The target is an L,D-TPase catalytic domain-containing protein from Candidatus Peregrinibacteria.

Target sequence: MVLLSSAVFSLVLGMANPLTLVTSVPVQTWAPEVGDSFFVDTKANMGYLVHTDGVYTEFPVVTGKKAFVHYIGRGYRAETPSRNWVAKSLHFKGDRMTFGAANPKEYKDIDGAFLRLYVDGVENSPYGIHPTRNSARMFAETDRYESMGCVIVSDAMMRVILQTWRLNGEQLTVVTRHGFESKEIAKL

Starting minibinder: MEEEREELAEDLFFELMAFIEFYLHYNGLPADTSEEEMIKKMDPEDLEIFEEQKKEFEELEEE

The two are predicted to dock like this:
């Protein structure tokens, strides 16, 4: 009884945490703040930037294909995993991530940017947040399951995300889930 | 030693996965582009790096 009561009480208190979306604002009015975090709903393929007080904005994203893919002699699932991440390193095409030799002078602001995700902030992964040069096609797809696991965002949102990352000391808390239960709990 | 080799291979595999993701989708190639098609479209400098890292990965897997 006591342990079960404690677990239930902790879950109720947990409803007041960062996953609680209190007030939405239009994305055009959003300004990054210290303590912001990024949530990705892979069921709806929507991203959420959230202030510590629960004010948030939302925008479409592209996430991993619901398929098995084959590259480099390996089969793997392209679907974006449901994880707690920290974005801890920023890479550009031509960087040590083997994106090829590049002329850095040809890349501006977000062009070629790849913000790499680490499981629980410590475990390496192949996934990141990045823009695309074919935004019109990728964001026009019905379900937006088109990447090989990364979270693809518009150019405008990539700039906002990088600014948020910089404000947080070159770190950004990122949470991916196939649907967020906090909305269901908030209805109660 | 074997655990160390396995960790290095996994890290290199993750780098190759990130390369493929970025090259295909950042550059806006079709979602169903095969590795063969991707290679045909690569700039020579990109291909050299990709093949070099792929070779290193394959050598780690061979023991």

All structures and outcomes below are computational predictions, and none has been confirmed by experiment.

## Mutant 1

The combination of F19W, E21Y and E35I is predicted to be very harmful. In the template, here the starting design, binder Phe19 in helix 1 rests on target Phe99. (The binder ends at position 63, so every higher number denotes a target residue.) Glu21, also in helix 1, hydrogen-bonds to His130 and the Met148 backbone, while Glu35 in helix 2 meets Tyr71 and bonds to the Ile72 backbone. The mutant cannot be placed reliably, so the loss cannot be traced to one mutation.

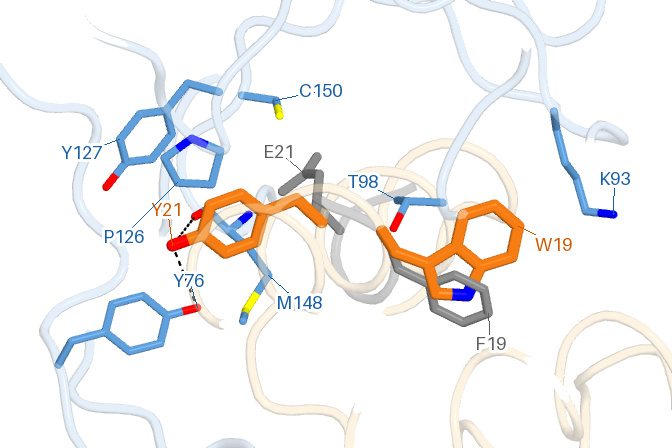
E21Y and F19W near target Thr98, Met148 and Cys150, with old side chains in gray, new ones in orange and target residues in blue. Here and below, any dashes link polar atoms that lie close in one sampled model; the discussion ignores those that don't recur across predictions.

## Mutant 2

F14W with F19Y, both in helix 1, is predicted to be harmless. Trp14 keeps target Ser125 and Pro126 and exchanges Asn124 for Phe99. Tyr19 leaves Phe99 and only grazes Asp95 and Met97. One aromatic contact may simply replace the other, and the template is unchanged.

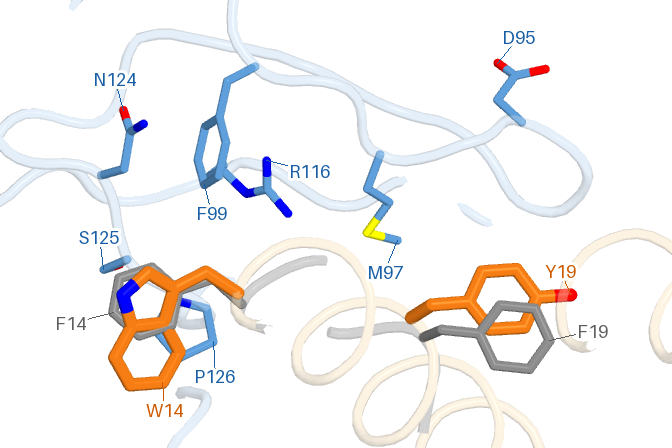
F14W and F19Y with target Met97, Phe99, Ser125 and Pro126.

## Mutant 3

Together, E15F, E21A and F22R in helix 1 are predicted to be strongly harmful. Phe15 trades a salt bridge to target Arg96 for contacts with Met97 and Arg116. Ala21 still touches Met148 but has no group to make the glutamate's hydrogen bonds. Arg22 stays against Phe114 and His130 and bonds to the Gly112 backbone, bringing a charge to a largely aromatic patch. Any of these changes could contribute.

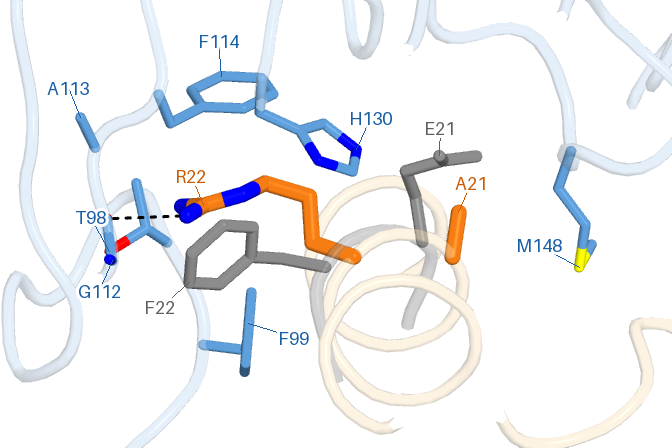
F22R and E21A with target Phe99, Phe114, His130 and Met148.

## Mutant 4

The mutant carrying F13M, L16E and E35W is predicted to be very harmful. In the template, Phe13 of helix 1 lies against target Ile72, Arg74 and Tyr76, and both Leu16 and Glu35 also meet Ile72. All the mutations therefore disturb the same patch, and one puts a charge beside its hydrophobic isoleucine. No dependable complex emerges to test this explanation.

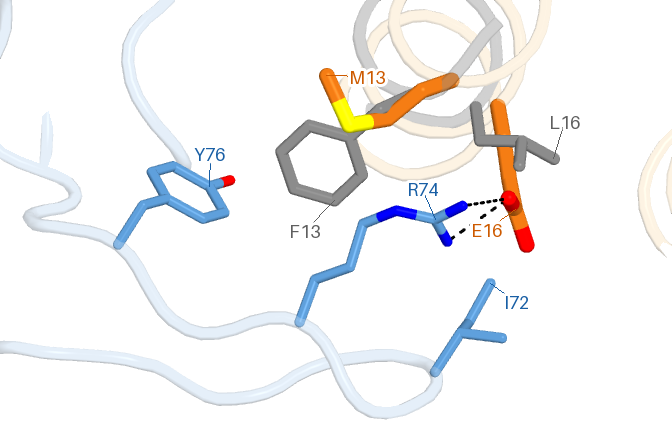
F13M and L16E with target Ile72, Arg74 and Tyr76.

## Mutant 5

Introducing E21R, F22T and D46E is predicted to be severely harmful. The charge facing target His130 is reversed, and the ring against Phe114 is removed. In helix 3, the aspartate that pairs with Lys93 is lengthened. The binder's placement becomes uncertain, leaving the new contacts unknown.

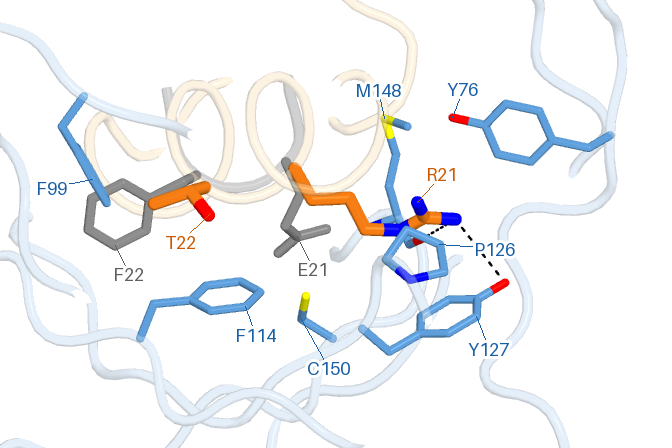
E21R and F22T with target Phe99, Phe114, Met148 and Cys150.

## Mutant 6

F13L, E35Q and D46F are jointly predicted to be harmful. Leu13 and Gln35 keep the target partners of the residues they replace. Phe46 still touches Lys93, but the salt bridge and the hydrogen bond to the Ala101 backbone are gone. These polar losses may account for the decline, although the smaller side chain at position 13 could also matter.

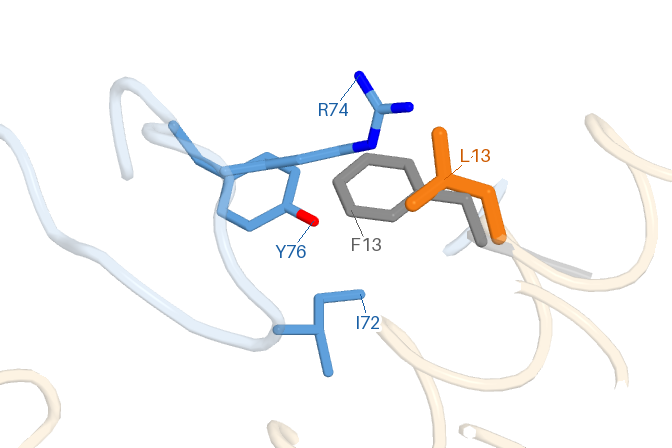
F13L with target Ile72, Arg74 and Tyr76.

## Mutant 7

The pair L16I and F57M is predicted to be harmful. Ile16 retains target Ile72. In helix 3, Met57 shifts from Arg74 to Ile72, and binder Phe13 loses Tyr76. An aromatic face can lie flat against arginine in a way methionine cannot, which may explain part of the cost.

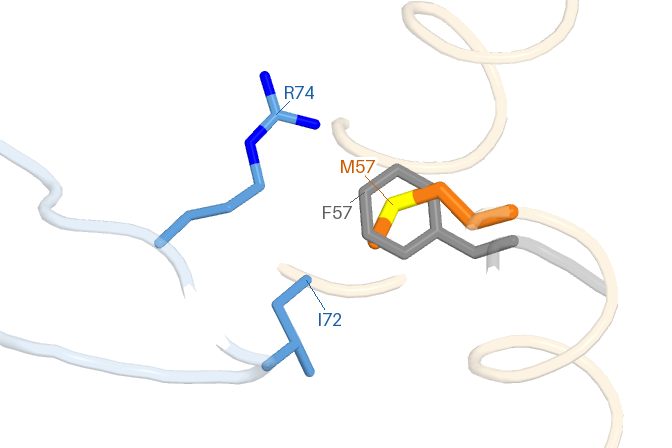
F57M with target Ile72 and Arg74.

## Mutant 8

Combining E21H, F22L and Y26D is predicted to be very harmful. His21 keeps the bond to the target Met148 backbone but not the one to His130. Leu22 retains only His130, giving up Lys93, Gly112 and Phe114. At the end of helix 1, Asp26 bonds to Thr132 and the Arg133 backbone, but loses the tyrosine's hold on Asp111, Gly112 and Pro131. The shorter side chains at 22 and 26 probably leave this surface poorly filled.

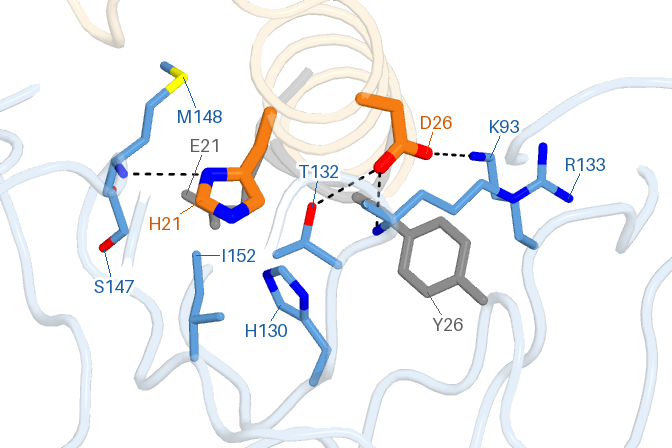
E21H and Y26D with target His130, Thr132, Arg133 and Met148.

## Mutant 9

When E15H accompanies F57M, the result is predicted to be harmful. His15 replaces the salt bridge to target Arg96 with a hydrogen bond to Arg116. Met57 hardly reaches Ile72 or Arg74, and binder Phe13 again loses Tyr76. The recurrence casts suspicion on F57M without isolating it.

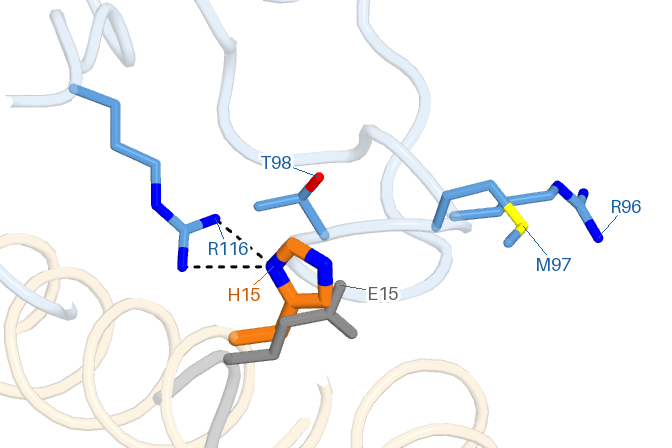
E15H with target Arg96, Met97 and Arg116.

## Mutant 10

E10Q, A18I and H25V, all in helix 1, are together predicted to be helpful. Position 10 has no lasting target contact before or after. Ile18 keeps Pro126 and extends to Phe114, which alanine did not reach. Val25 gives up a bond to the Glu146 backbone, but keeps Met138, Ser147, Ile152 and the main-chain bond to Thr132, and adds His130. Better hydrophobic filling at 18 and 25 is a plausible cause, though their shares cannot be separated. This mutant becomes the template.

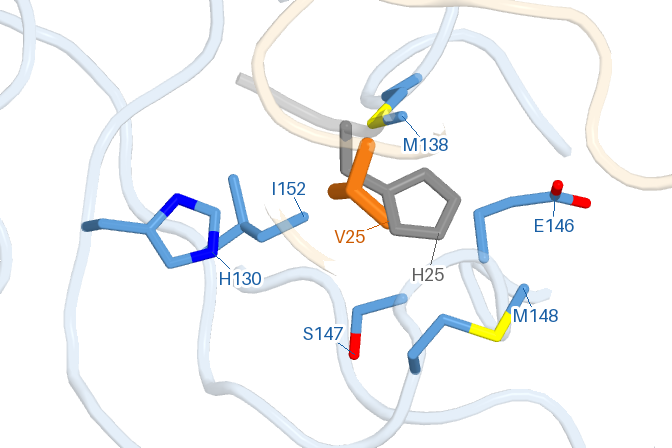
H25V with target His130, Met138, Ser147 and Ile152.

## Mutant 11

On the new template, F19W with E21D is predicted to be harmless. Trp19 stays on target Phe99. The shorter Asp21 keeps the hydrogen bond to His130 but lets go of Met148 and Cys150, while binder Val25 picks up Met148. Preserving the His130 bond may be enough at position 21. Neither mutation is kept.

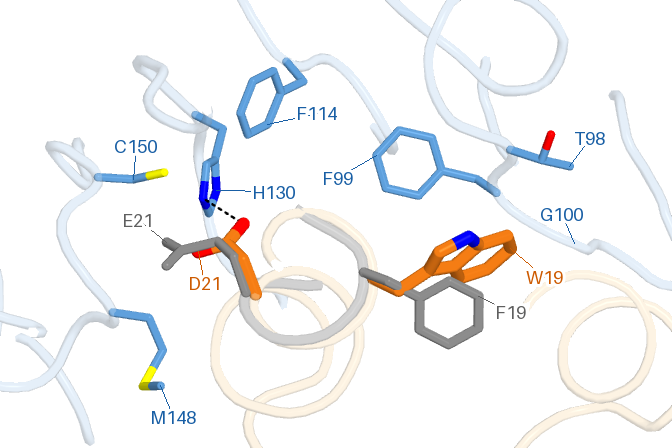
E21D and F19W with target Phe99, His130, Met148 and Cys150.

## Mutant 12

The helix 1 set M17W, I20W and E21F is predicted to be severely harmful. In the template, Met17 touches target Tyr76 and Pro126, Ile20 touches Tyr71 and Met148, and Glu21 bonds to His130. Large rings at these adjacent sites may crowd the interface, and phenylalanine cannot make that bond. This remains an inference, since the mutant finds no reliable position on the target.

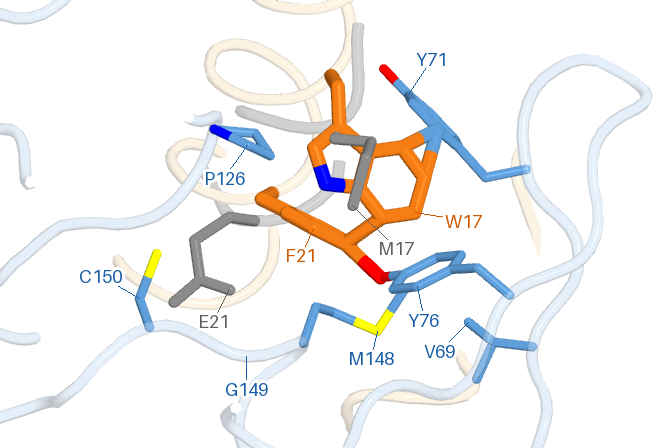
E21F and M17W with target Tyr76, Pro126, Met148 and Cys150.

## Mutant 13

F13L paired with E35Y is predicted to be harmful. Leu13 keeps target Ile72 and Arg74 but this time loses Tyr76. Tyr35 stays against Tyr71 without the hydrogen bond to the Ile72 backbone. Nearby binder residues gain contacts with Lys65 and Tyr71, apparently too little to compensate.

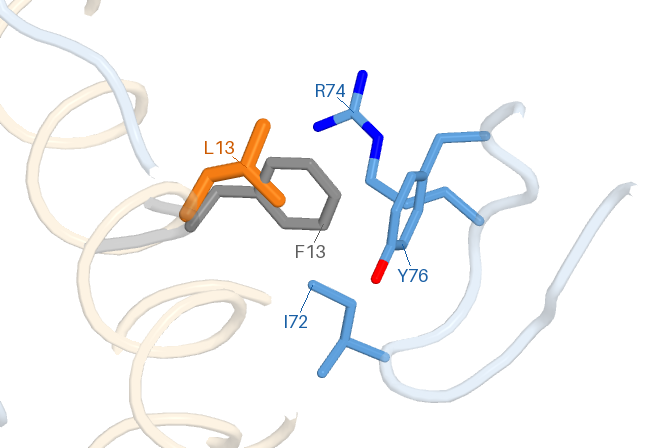
F13L with target Ile72, Arg74 and Tyr76.

## Mutant 14

Taken together, L16A, N27E and A31V are predicted to be harmless. Ala16 only brushes target Ile72. Glu27, at the end of helix 1, replaces a hydrogen bond to Arg133 with salt bridges to Arg133 and Lys93. In the following loop, Val31 keeps Lys65 and adds Glu146, Ser147 and Met148. These gains may be offset by the loss at 16 and by the lost salt bridge between binder Glu15 and Arg116. The template stays as it is.

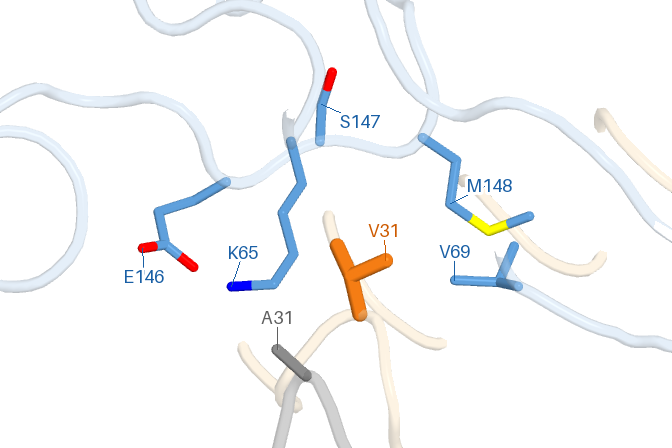
A31V with target Lys65, Glu146, Ser147 and Met148.

## Mutant 15

The combination of I20Y and I49T is predicted to be harmful. Tyr20 keeps target Tyr71 and Met148 and adds Ile72, whereas Thr49 in helix 3 loses its contact with Gly100. Elsewhere, binder Phe13 parts from Tyr76 and Tyr26 no longer rests against Asp111. The bulkier ring may displace helix 1, but the smaller, more polar residue at 49 could equally be responsible.

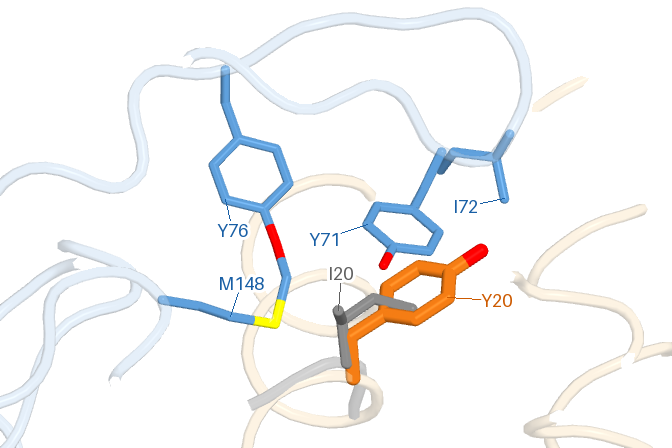
I20Y with target Tyr71, Ile72, Tyr76 and Met148.

## Mutant 16

F14N with F22M is predicted to be helpful. Asn14 keeps target Ser125 and Pro126 and turns a simple contact with Asn124 into a hydrogen bond, suiting this polar loop. In the template, Phe22 lies against Lys93, Phe99 and Tyr107. Met22 keeps Phe99 and reaches Gly112, Phe114 and His130, much as Phe22 did in the starting design. A long, flexible, nonpolar chain may fit more easily beside Ile18, although neither mutation is tested alone. Both are carried into the new template.

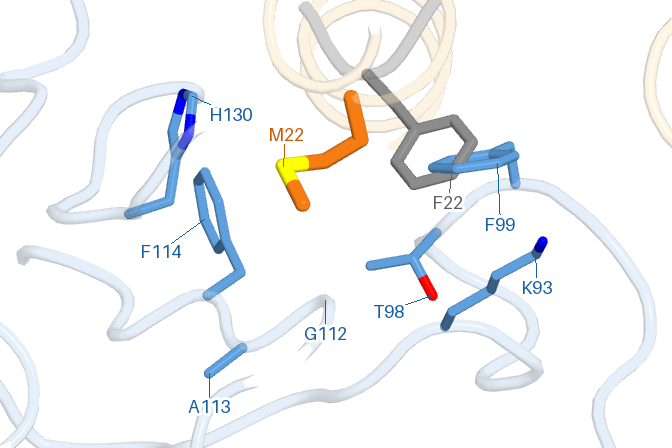
F22M with target Phe99, Gly112, Phe114 and His130.

## Mutant 17

Adding E21H, A31V and F57Y is predicted to be harmless. Unlike in mutant 8, His21 hydrogen-bonds to target His130 as well as the Met148 backbone. Val31 adds Glu146 and Met148, and Tyr57 keeps a ring against Ile72 and Arg74 while gaining a hydrogen bond to the arginine. Binder Val25, however, loses His130 and its bond to Thr132. The changes appear to balance, and none is retained.

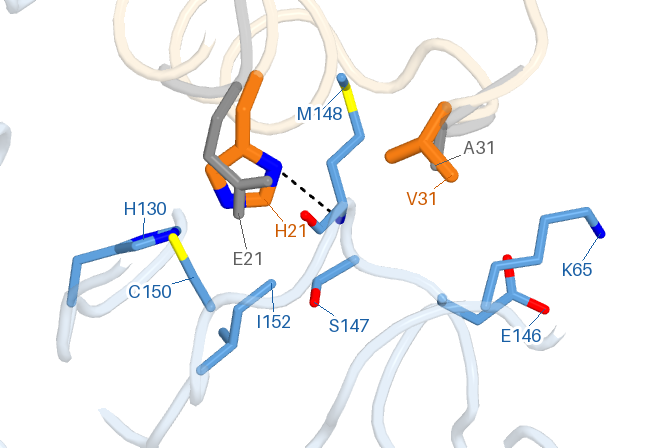
E21H and A31V with target Lys65, His130, Ser147 and Met148.

## Mutant 18

E15V with E35Q is predicted to be harmless. Val15 touches target Met97, as Glu15 does in this template. Gln35 preserves both the Tyr71 contact and the bond to the Ile72 backbone. Neither position seems to need its negative charge here, and the template is unchanged.

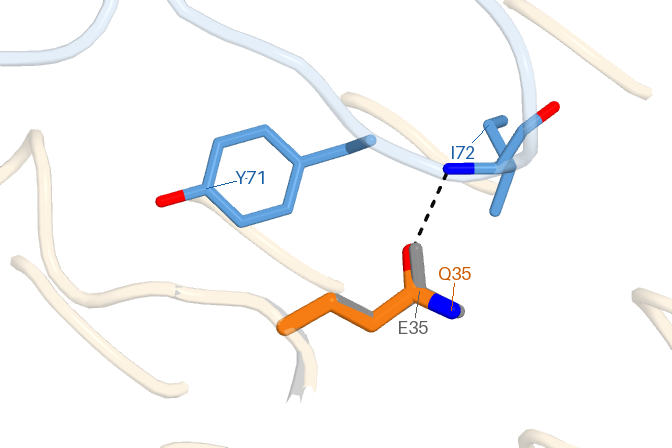
E35Q with target Tyr71 and Ile72.

## Final design

The best design is mutant 16, which carries E10Q, F14N, A18I, F22M and H25V. It is predicted to be a large improvement on the start, with a confidently modelled interface.

Final sequence: MEEEREELAQDLFNELMIFIEMYLVYNGLPADTSEEEMIKKMDPEDLEIFEEQKKEFEELEEE

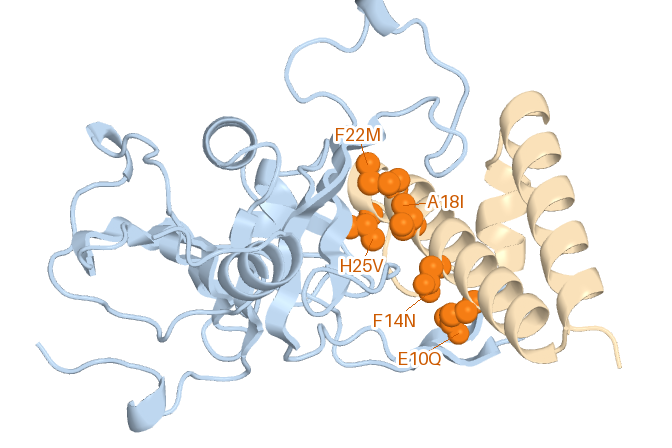
The whole final complex, with the target in pale blue, the binder in pale orange and side chains that differ from the start as orange spheres.

Binder helix 1 carries most of the interface. The predictions favor moderately sized nonpolar side chains along it: Ile18 and Met22 against target Phe114, and Val25 against Met138 and Ile152. They also favor a polar Asn14 facing Asn124. At position 21, every tolerated variant hydrogen-bonds to His130, whether through glutamate, aspartate or histidine. Tyr26 is worth keeping for its bonds to Asp111 and the Gly112 backbone.

At the target patch formed by Tyr71, Ile72, Arg74 and Tyr76, the predictions favor Phe13, an aromatic residue at 57, and glutamate or glutamine at 35 to bond to the Ile72 backbone. Positions 15 and 31 accept valine, and 19 accepts other aromatic residues.

The changes to avoid are large rings crowded into 17, 20 and 21, loss of the His130 bond, short or charged side chains at 22, aspartate at 26, and removal of the rings at 13 or 57. Because every mutant combines several mutations, these preferences are inferred from patterns rather than established for single residues.